Shaping a nanobody against a Cyclobacteriaceae phosphopantetheinyl transferase

A tryptophan on a helix was the landmark of this binding site, a broad aromatic ring in the company of leucines, lysines and glutamates. It belonged to the target, a 4'-phosphopantetheinyl transferase superfamily protein from Cyclobacteriaceae.

The target sequence was: MKSFIGTDIESIERFQRLWTKKPHLLEKLFFSSELEKAKSSNHSAKHLTGLWCAKEAVLKAFAPVLELEVTLIEITKNPKGYPEAIIHHSEISSINYHLSISISHTGEMATATALVQILR

The binder began as this nanobody: QVQLQESGGGLVQPGGSLRLSCAASGSTFFYSRMGWYRQTPGNQRELVATIFSRGDVNYADSLKGRFTISRENAENTVYLQMNSLKPEDTAIYYCKYYFISADFDIGYYWGQGTQVTVSS

Predicted structure:
């Protein structure tokens, strides 16, 4: 079993400016499911920044085995509240893996970590 | 539009070293990452190394330790230091520049390729 880790950190203010001034551009980076969740949150920009970091963390963790793009990575939440991802890549089903994601925030920054474990 | 200029290839004896460079000129971006790929006749391009926007790196499994990817302070220039070169490292080496523009257009450019030949 091989394990790969990815992490990312990003300023919430960067996404706050986009949310405020150019919200339509966010549709190019995020799935509609992700945007709807952010609109319903207490702090939309903070939520989106966390999702961006998660997408980057997943992309970095997968880089040794599958080259992804952020637009292929949909961050979801399982019933127990933990972040998960749907990978929209035609080759993903050929990889036996387990993916773990964690997202954290301060008042200024969001960060995420992803662990990809390649099975068998 | 981004323009890529690769240099540093050539003929080298086994055990020798080369340093490839790839300079990207053009607009600043919301996000960018850069990497090196190589291709031998009859095969698809394979990943050698990636350097991500925050400076973290990824290497192909068997190349770690002999090759080092780096990015200069002026950004938009990526290097590949290749040490302890072997005949099987003979290939055309391409840089790839992945970007997200300020208007969130997503794309990538390939360099023209530079030949590396390791021969006794």
């Amino acid at each position: 079993m091989k394990s790969f880790i990815g992490t990312d950190i990003e300023s919430i203010e960067r996404f706050q400016r986009l949310w405020t001034k150019k919200p339509h551009l966010l549709e190019k980076l995020f799935f509609s499911s992700e945007l709807e969740k952010a609109k319903s949150s207490n702090h939309s920009a903070k939520h989106l920044t966390g999702l961006w970091c998660a997408k980057e963390a997943v992309l970095k963790a997968f880089a040794p085995v599958l080259e992804l793009e952020v637009t292929l990575i949909e961050i979801t939440k399982n019933p127990k509240g933990y972040p998960e991802a749907i990978i929209h890549h035609s080759e993903i089903s050929s990889i036996n893996y387990h993916l773990s994601i964690s997202i954290s925030h301060t008042g200024e920054m969001a960060t995420a970590t992803a662990l990809v474990q390649i099975l068998r | 539009q981004v323009q890529l200029q690769e240099s540093g290839g050539g003929l080298v004896q086994p055990g020798g070293s080369l340093r490839l460079s790839c300079a990207a000129s053009g607009s600043t971006f919301f996000y960018s990452r850069m990497g090196w790929y190589r291709q031998t006749p009859g095969n698809q391009r394979e990943l050698v190394a990636t350097i991500f926007s925050r400076g973290d790196v990824n290497y192909a499994d068997s190349l770690k330790g002999r090759f080092t990817i780096s990015r200069e302070n002026a950004e938009n220039t990526v290097y590949l230091q290749m040490n302890s070169l072997k005949p099987e490292d003979t290939a055309i080496y391409y840089c790839k520049y992945y970007f997200i523009s300020a208007d969130f257009d997503i794309g990538y450019y390939w360099g023209q390729g530079t030949q590396v030949t390791v021969s006794s």

Every complex was a predicted structure, and every effect on binding was computed from those predictions rather than measured. Numbering ran sequentially along each chain, without an antibody scheme.

At the start, the target's tryptophan, W52, lay against the binder's F30 and Y31 from CDR1 and I100 from CDR3. CDR2 covered the target's L59, K60 and A63 and reached a strand carrying E10, while CDR3 extended from the target's K28 to a loop carrying E67 and E69. This design was the first running best.

The substitution K96N, in CDR3, was computed to be strongly unfavorable. The lysine had formed a salt bridge with the target's E67, and with asparagine there the nanobody could not be placed reliably. A short, neutral amide probably lacked both the reach and the charge to serve that glutamate.

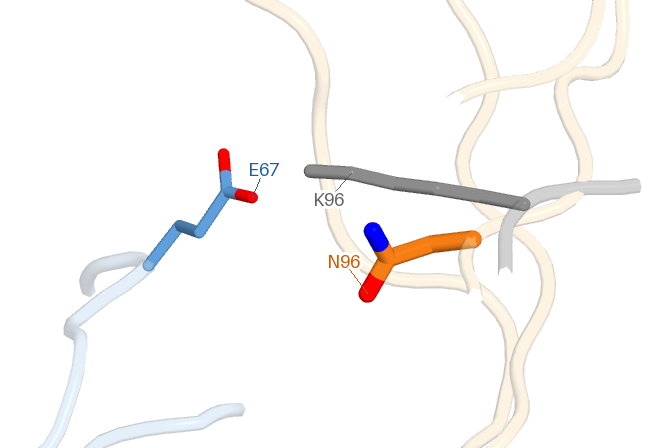
K96N is shown beside the target's E67, with the old side chain in gray, the new one in orange and the target residue in blue. Only one of the repeated predictions is pictured each time, with dashes for its possible hydrogen bonds; the description keeps to bonds found in a majority of the models.

A variant combining F52T and D105E was expected to be a much weaker binder. In CDR2, F52 had rested on the target's L59, K60 and A63, and in CDR3, D105 had paired with the target's K28. No trustworthy pose emerged. Losing the ring seemed the more drastic change, since glutamate kept the charge, but the two were not separated.

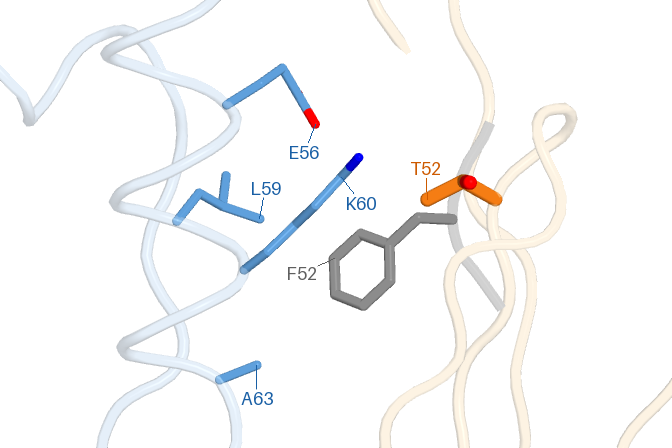
F52T is laid onto the earlier pose, near the target's E56, L59, K60 and A63.

Together, Y31H and I106D were expected to reduce affinity sharply. The tyrosine had leaned on the target's W52 and E56 and hydrogen-bonded to the latter, whereas I106, in CDR3, had only grazed the target's K28, L29 and T71. The new complex was too uncertain to read. Either a shorter ring or a new charge near a leucine could have been responsible.

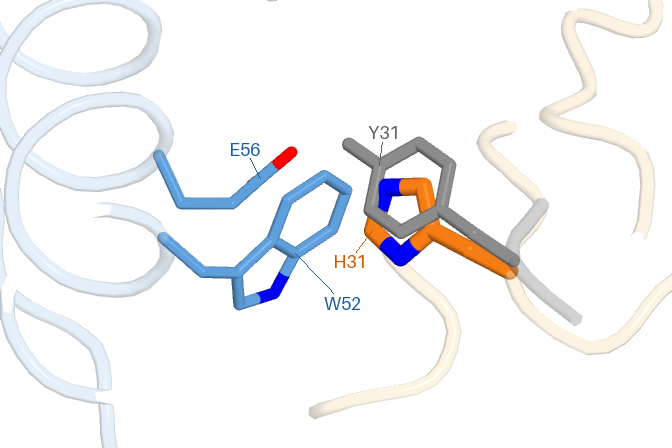
Y31H is superimposed on the earlier pose, with the target's W52 and E56.

Trimming CDR3 with I100V was computed to be unfavorable. Isoleucine had touched both L29 and W52 of the target, and valine kept only L29. The two side chains differ by a single carbon, so the likely explanation was that valine filled this hydrophobic patch less completely.

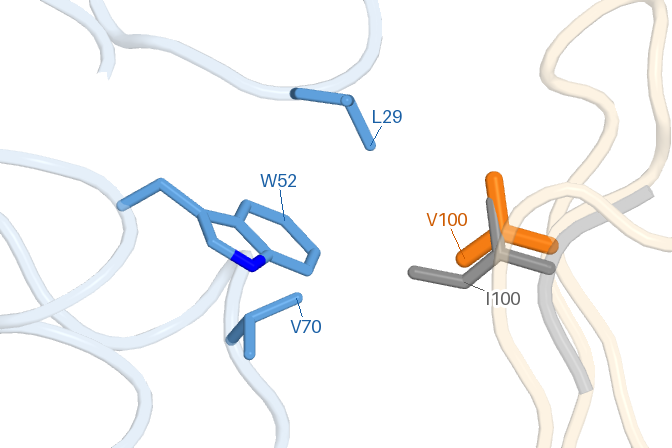
I100V is shown with the target's L29, W52 and V70.

With Y31T and I106M, the nanobody was expected to be a far weaker binder, and its position on the target became uncertain. Threonine retained a hydroxyl, but had no ring to lay against the target's W52 or to carry that hydroxyl out to E56. That was a plausible cause, although methionine at the lightly engaged binder position 106 could have contributed.

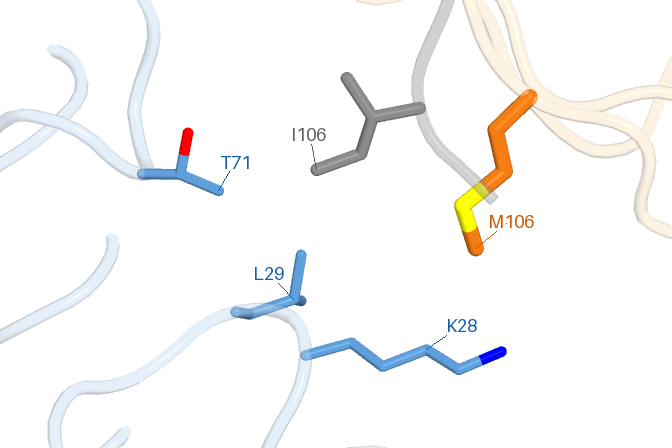
I106M is placed on the earlier pose, beside the target's K28, L29 and T71.

The pair R33E and R54P was computed to be highly unfavorable. In CDR1, R33 had lain against the target's L59 and hydrogen-bonded to the backbone of L68. In CDR2, R54 had bonded to the backbone of the target's I9 and formed a salt bridge with E10. The variant had no dependable pose. Both substitutions removed positive charge from a binder facing several glutamates, and proline might also have distorted its loop.

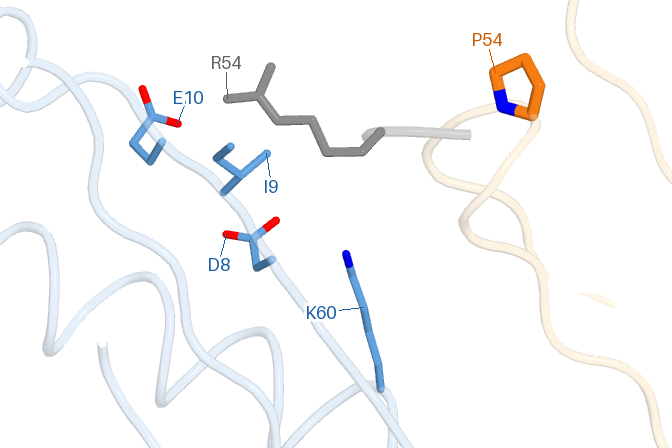
R54P is overlaid on the earlier pose, with the target's D8, I9, E10 and K60.

F52E with F104V was expected to reduce affinity greatly. The new glutamate gave up the ring's packing and sat near the target's D8 and E56, both of like charge. In CDR3, F104 had contacted the target's L18, L25, K28 and L29, while valine made just a backbone hydrogen bond to K28. The whole nanobody shifted, bringing its D56 near the target's D8 and breaking the bond from its R33 to the target's L68. Repulsion was a reasonable suspect, though neither substitution was isolated.

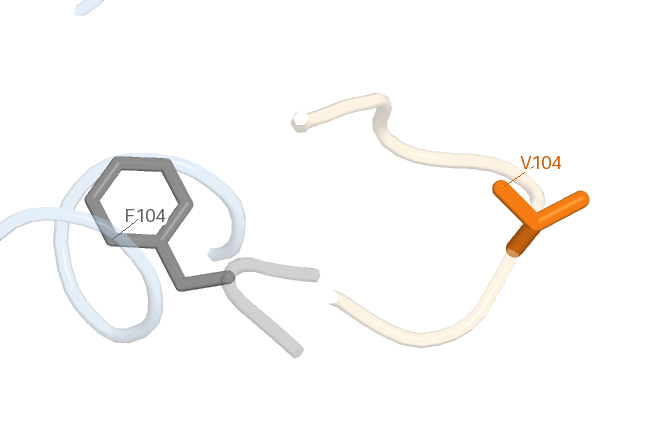
F104V is shown with the old binder laid onto the new pose and no target residue close enough to draw.

On its own, F30N was computed to be very unfavorable. This CDR1 phenylalanine had nestled among the target's R14, F15, L29 and W52, with a backbone hydrogen bond to R14. With asparagine, no binding mode could be trusted. A small polar group was apparently a poor replacement for a ring in such nonpolar surroundings.

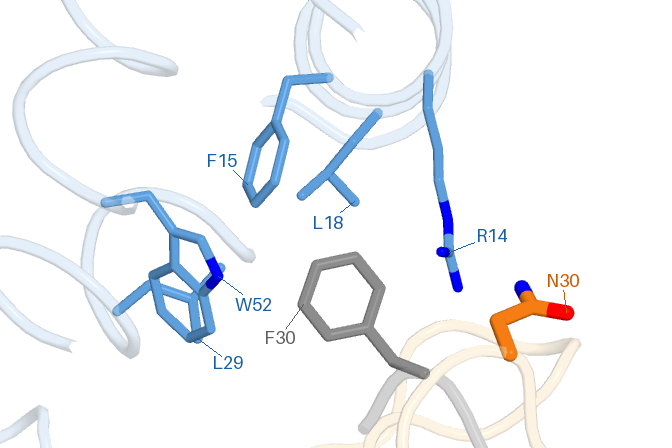
F30N is shown among the target's R14, F15, L18, L29 and W52.

The variant carrying F30D and F104W was expected to be a much weaker binder. Both phenylalanines had lain on the hydrophobic surface around the target's L29, and their replacements left the pose unresolved. Aspartate probably shared asparagine's difficulty at position 30, with the added cost of burying a charge, so little could be concluded about the tryptophan.

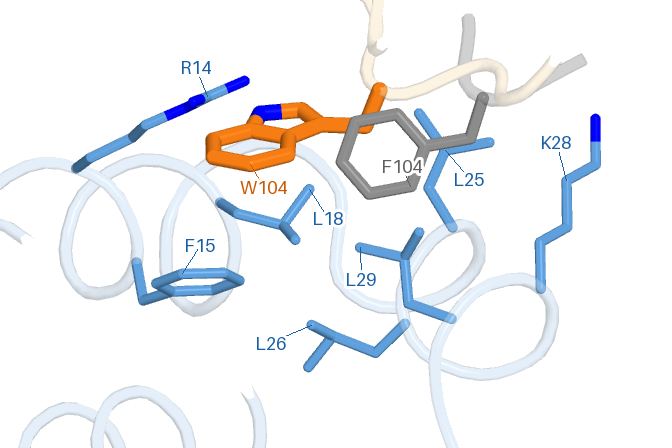
F104W is shown with target residues including L18, L25, K28 and L29.

Two CDR2 substitutions, F52I and N58V, were together expected to reduce affinity. Isoleucine held on to the target's K60 but lost L59 and A63. Valine kept the asparagine's contacts with the target's A63 and P64 and added K60, while the binder's D56 came near the like-charged D8 of the target. The pattern suggested, without proving, that position 52 needed the breadth of a ring as well as hydrophobicity.

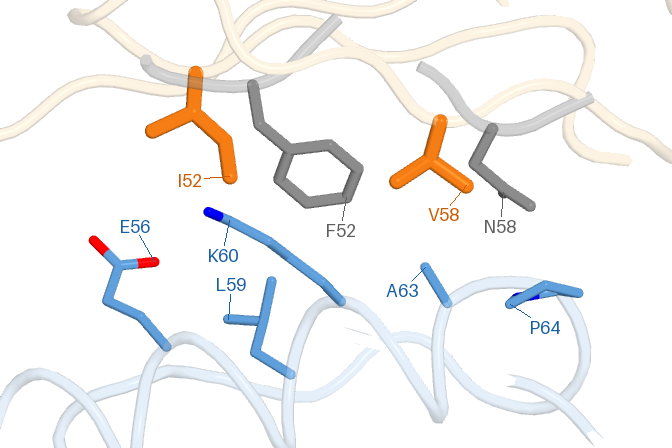
N58V and F52I are shown with the target's E56, L59, K60, A63 and P64.

The CDR3 substitution F99V was computed to be favorable. Neither side chain made a lasting contact with the target, although the neighboring binder residue Y98 moved from the target's E69 to V70. The contacts did not really explain the gain, which might have come from how the loop settled. This variant became the running best.

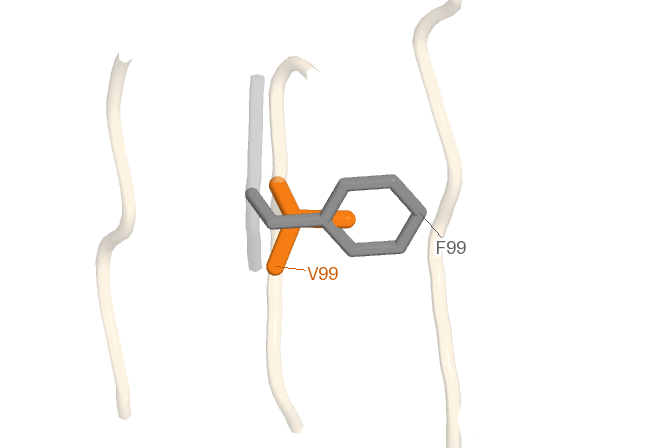
F99V is shown with no target residue near enough to be drawn.

Adding Y108R, also in CDR3, was expected to enhance affinity. The tyrosine had touched the target's E69 and hydrogen-bonded to it, and arginine turned that into a salt bridge. The binder's Y98 returned from V70 to E69 on the target, and its F104 picked up the target's L26. A positive partner presumably suited this acidic loop better than a neutral one. Y108R joined F99V in the running best.

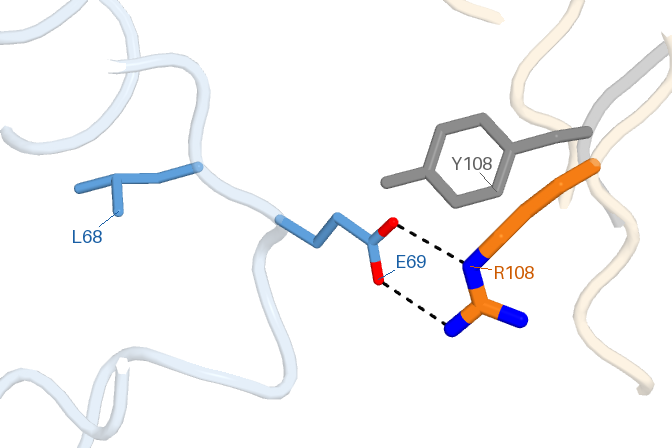
Y108R is shown beside the target's L68 and E69.

On that background, Y31P with D103S was computed to be strongly unfavorable. Proline lost the tyrosine's hold on the target's W52 and E56. In CDR3, serine lost the aspartate's salt bridge to the target's K22 and its backbone hydrogen bond to K28. The binder's F30 also gave up its backbone bond to the target's R14, so the damage appeared to involve both loops.

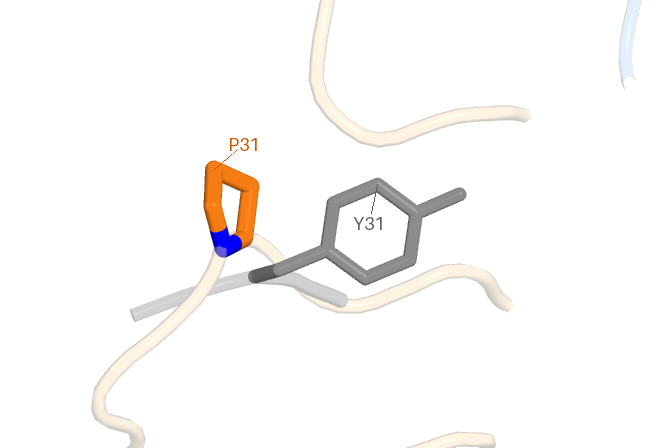
Y31P is shown with the old binder laid onto the new pose, without any target residue in drawing range.

Y31I alone was expected to make a far weaker binder. Where tyrosine had engaged the target's W52 and E56, isoleucine left no credible pose. Here position 31 was isolated, and hydrophobic bulk evidently did not suffice. The simplest reading, consistent with the histidine, threonine and proline variants, was that the site favored a ring tipped with a hydroxyl.

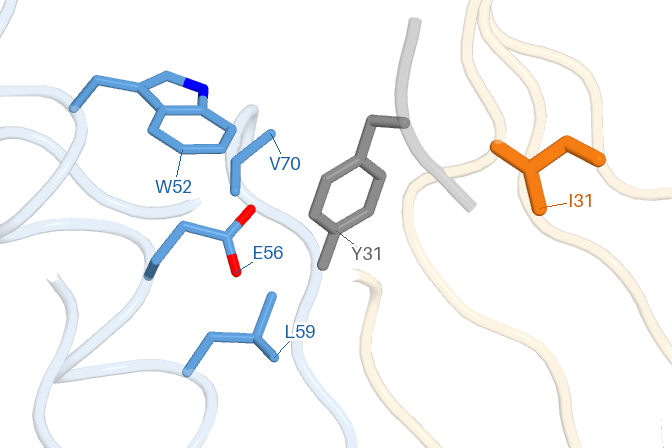
Y31I is shown with the target's W52, E56, L59 and V70.

A102W, in CDR3, was expected to leave affinity about the same. Alanine had only brushed the target's L25, and tryptophan found no steady partner. A salt bridge that the binder's R33 made with the target's E67 in the running best also disappeared. The extra bulk seemed to buy nothing and was not carried forward.

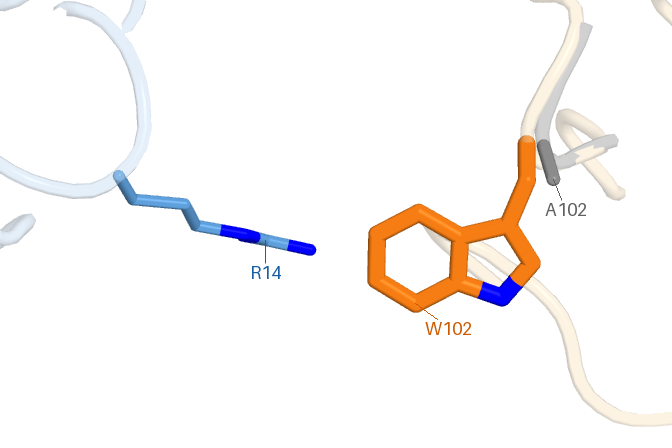
A102W is shown with the target's R14.

The single substitution R54F was computed to be highly unfavorable. Arginine had tied CDR2 to the target's strand through the I9 backbone and the E10 carboxylate, whereas phenylalanine merely skimmed D8, I9 and E10. Other contacts slipped too, including that of the binder's F52 with the target's A63. This acidic edge appeared to call for charge and hydrogen-bond donors, and the ring offered neither.

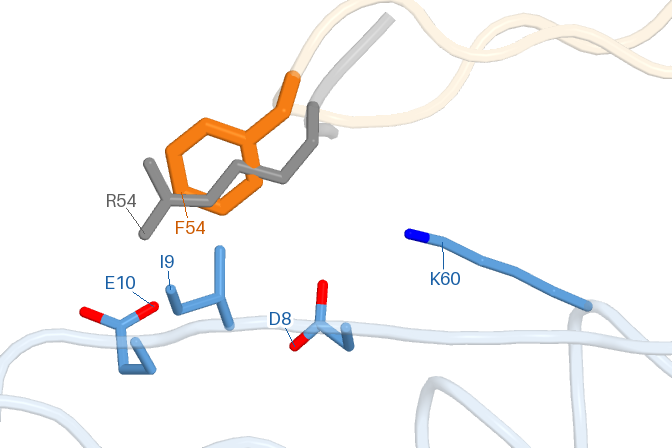
R54F is shown near the target's D8, I9, E10 and K60.

F30E was expected to reduce affinity by a wide margin. Glutamate kept the backbone hydrogen bond to the target's R14 and even added a salt bridge with it, but surrendered the packing against R14, F15, L18, L29 and W52. Read alongside the asparagine and aspartate variants, this suggested that covering the hydrophobic cluster was worth much more than a charge pair at its rim.

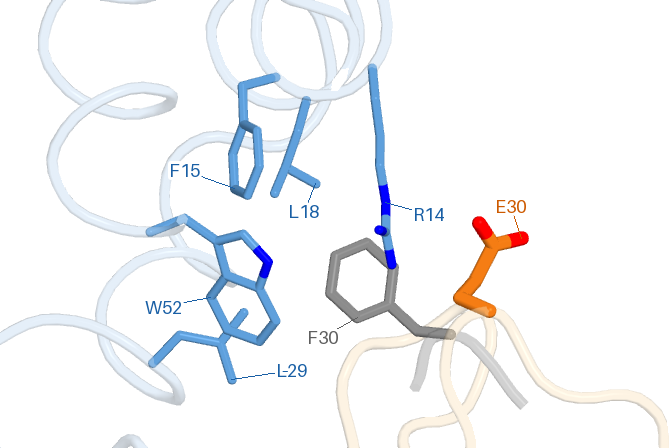
F30E is shown among the target's R14, F15, L18, L29 and W52.

The variant with M34W and F104G was expected to be a stronger binder. Position 34, in CDR1, had no persistent target contact before or after. F104 had spread across the target's L18, L25, L26, K28 and L29, while glycine scarcely reached L25 and K28, and the binder's A102 gained a backbone hydrogen bond to the target's K22. Glycine might have let CDR3 relax, or tryptophan might have altered the nanobody's internal packing. Neither could be credited alone, and both were kept.

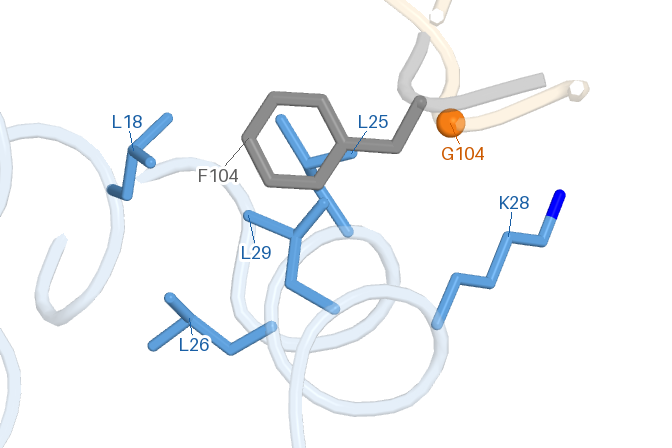
F104G is shown with the target's L18, L25, L26, K28 and L29.

The overall best design therefore carried M34W, F99V, F104G and Y108R. Its interface was predicted with confidence, and it was expected to be a much stronger binder than the starting nanobody.

Its sequence was: QVQLQESGGGLVQPGGSLRLSCAASGSTFFYSRWGWYRQTPGNQRELVATIFSRGDVNYADSLKGRFTISRENAENTVYLQMNSLKPEDTAIYYCKYYVISADGDIGRYWGQGTQVTVSS

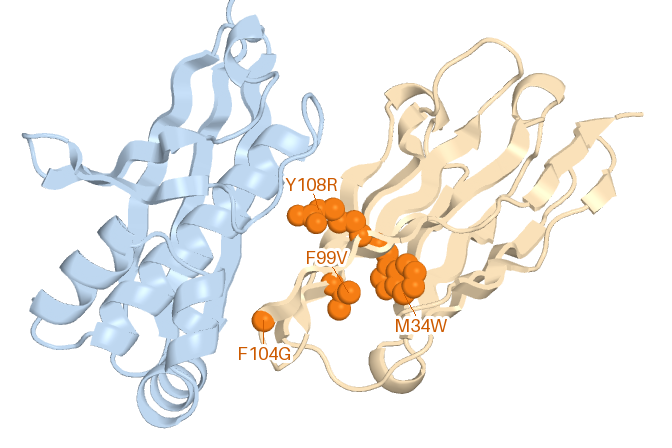
The whole final complex is shown with the target in pale blue, the binder in pale orange and the side chains that differ from the start as orange spheres.

So what did this target want from a binder? The predictions favored aromatic cover around the target's W52: phenylalanine at binder position 30, and tyrosine at 31, which could also bond to the target's E56. Isoleucine was preferred to valine at binder position 100. Phenylalanine at 52 seemed to suit the target's L59, K60 and A63, although that evidence came only from paired substitutions.

Around this core, the predictions favored long, positive side chains facing the target's glutamates, with R54 against E10, K96 and probably R33 against E67, and R108 against E69. The binder's D56 and D105 remained paired with the target's K60 and K28, though neither was tested alone. Positions with little direct contact mattered as well, with valine favored at 99, and tryptophan at 34 favored in combination with glycine at 104.

The changes to avoid, by these predictions, were polar or acidic residues at binder position 30, replacement of the tyrosine at 31, loss of the positive side chains at 54 and 96, and probably an acid at 52, close to the target's D8 and E56.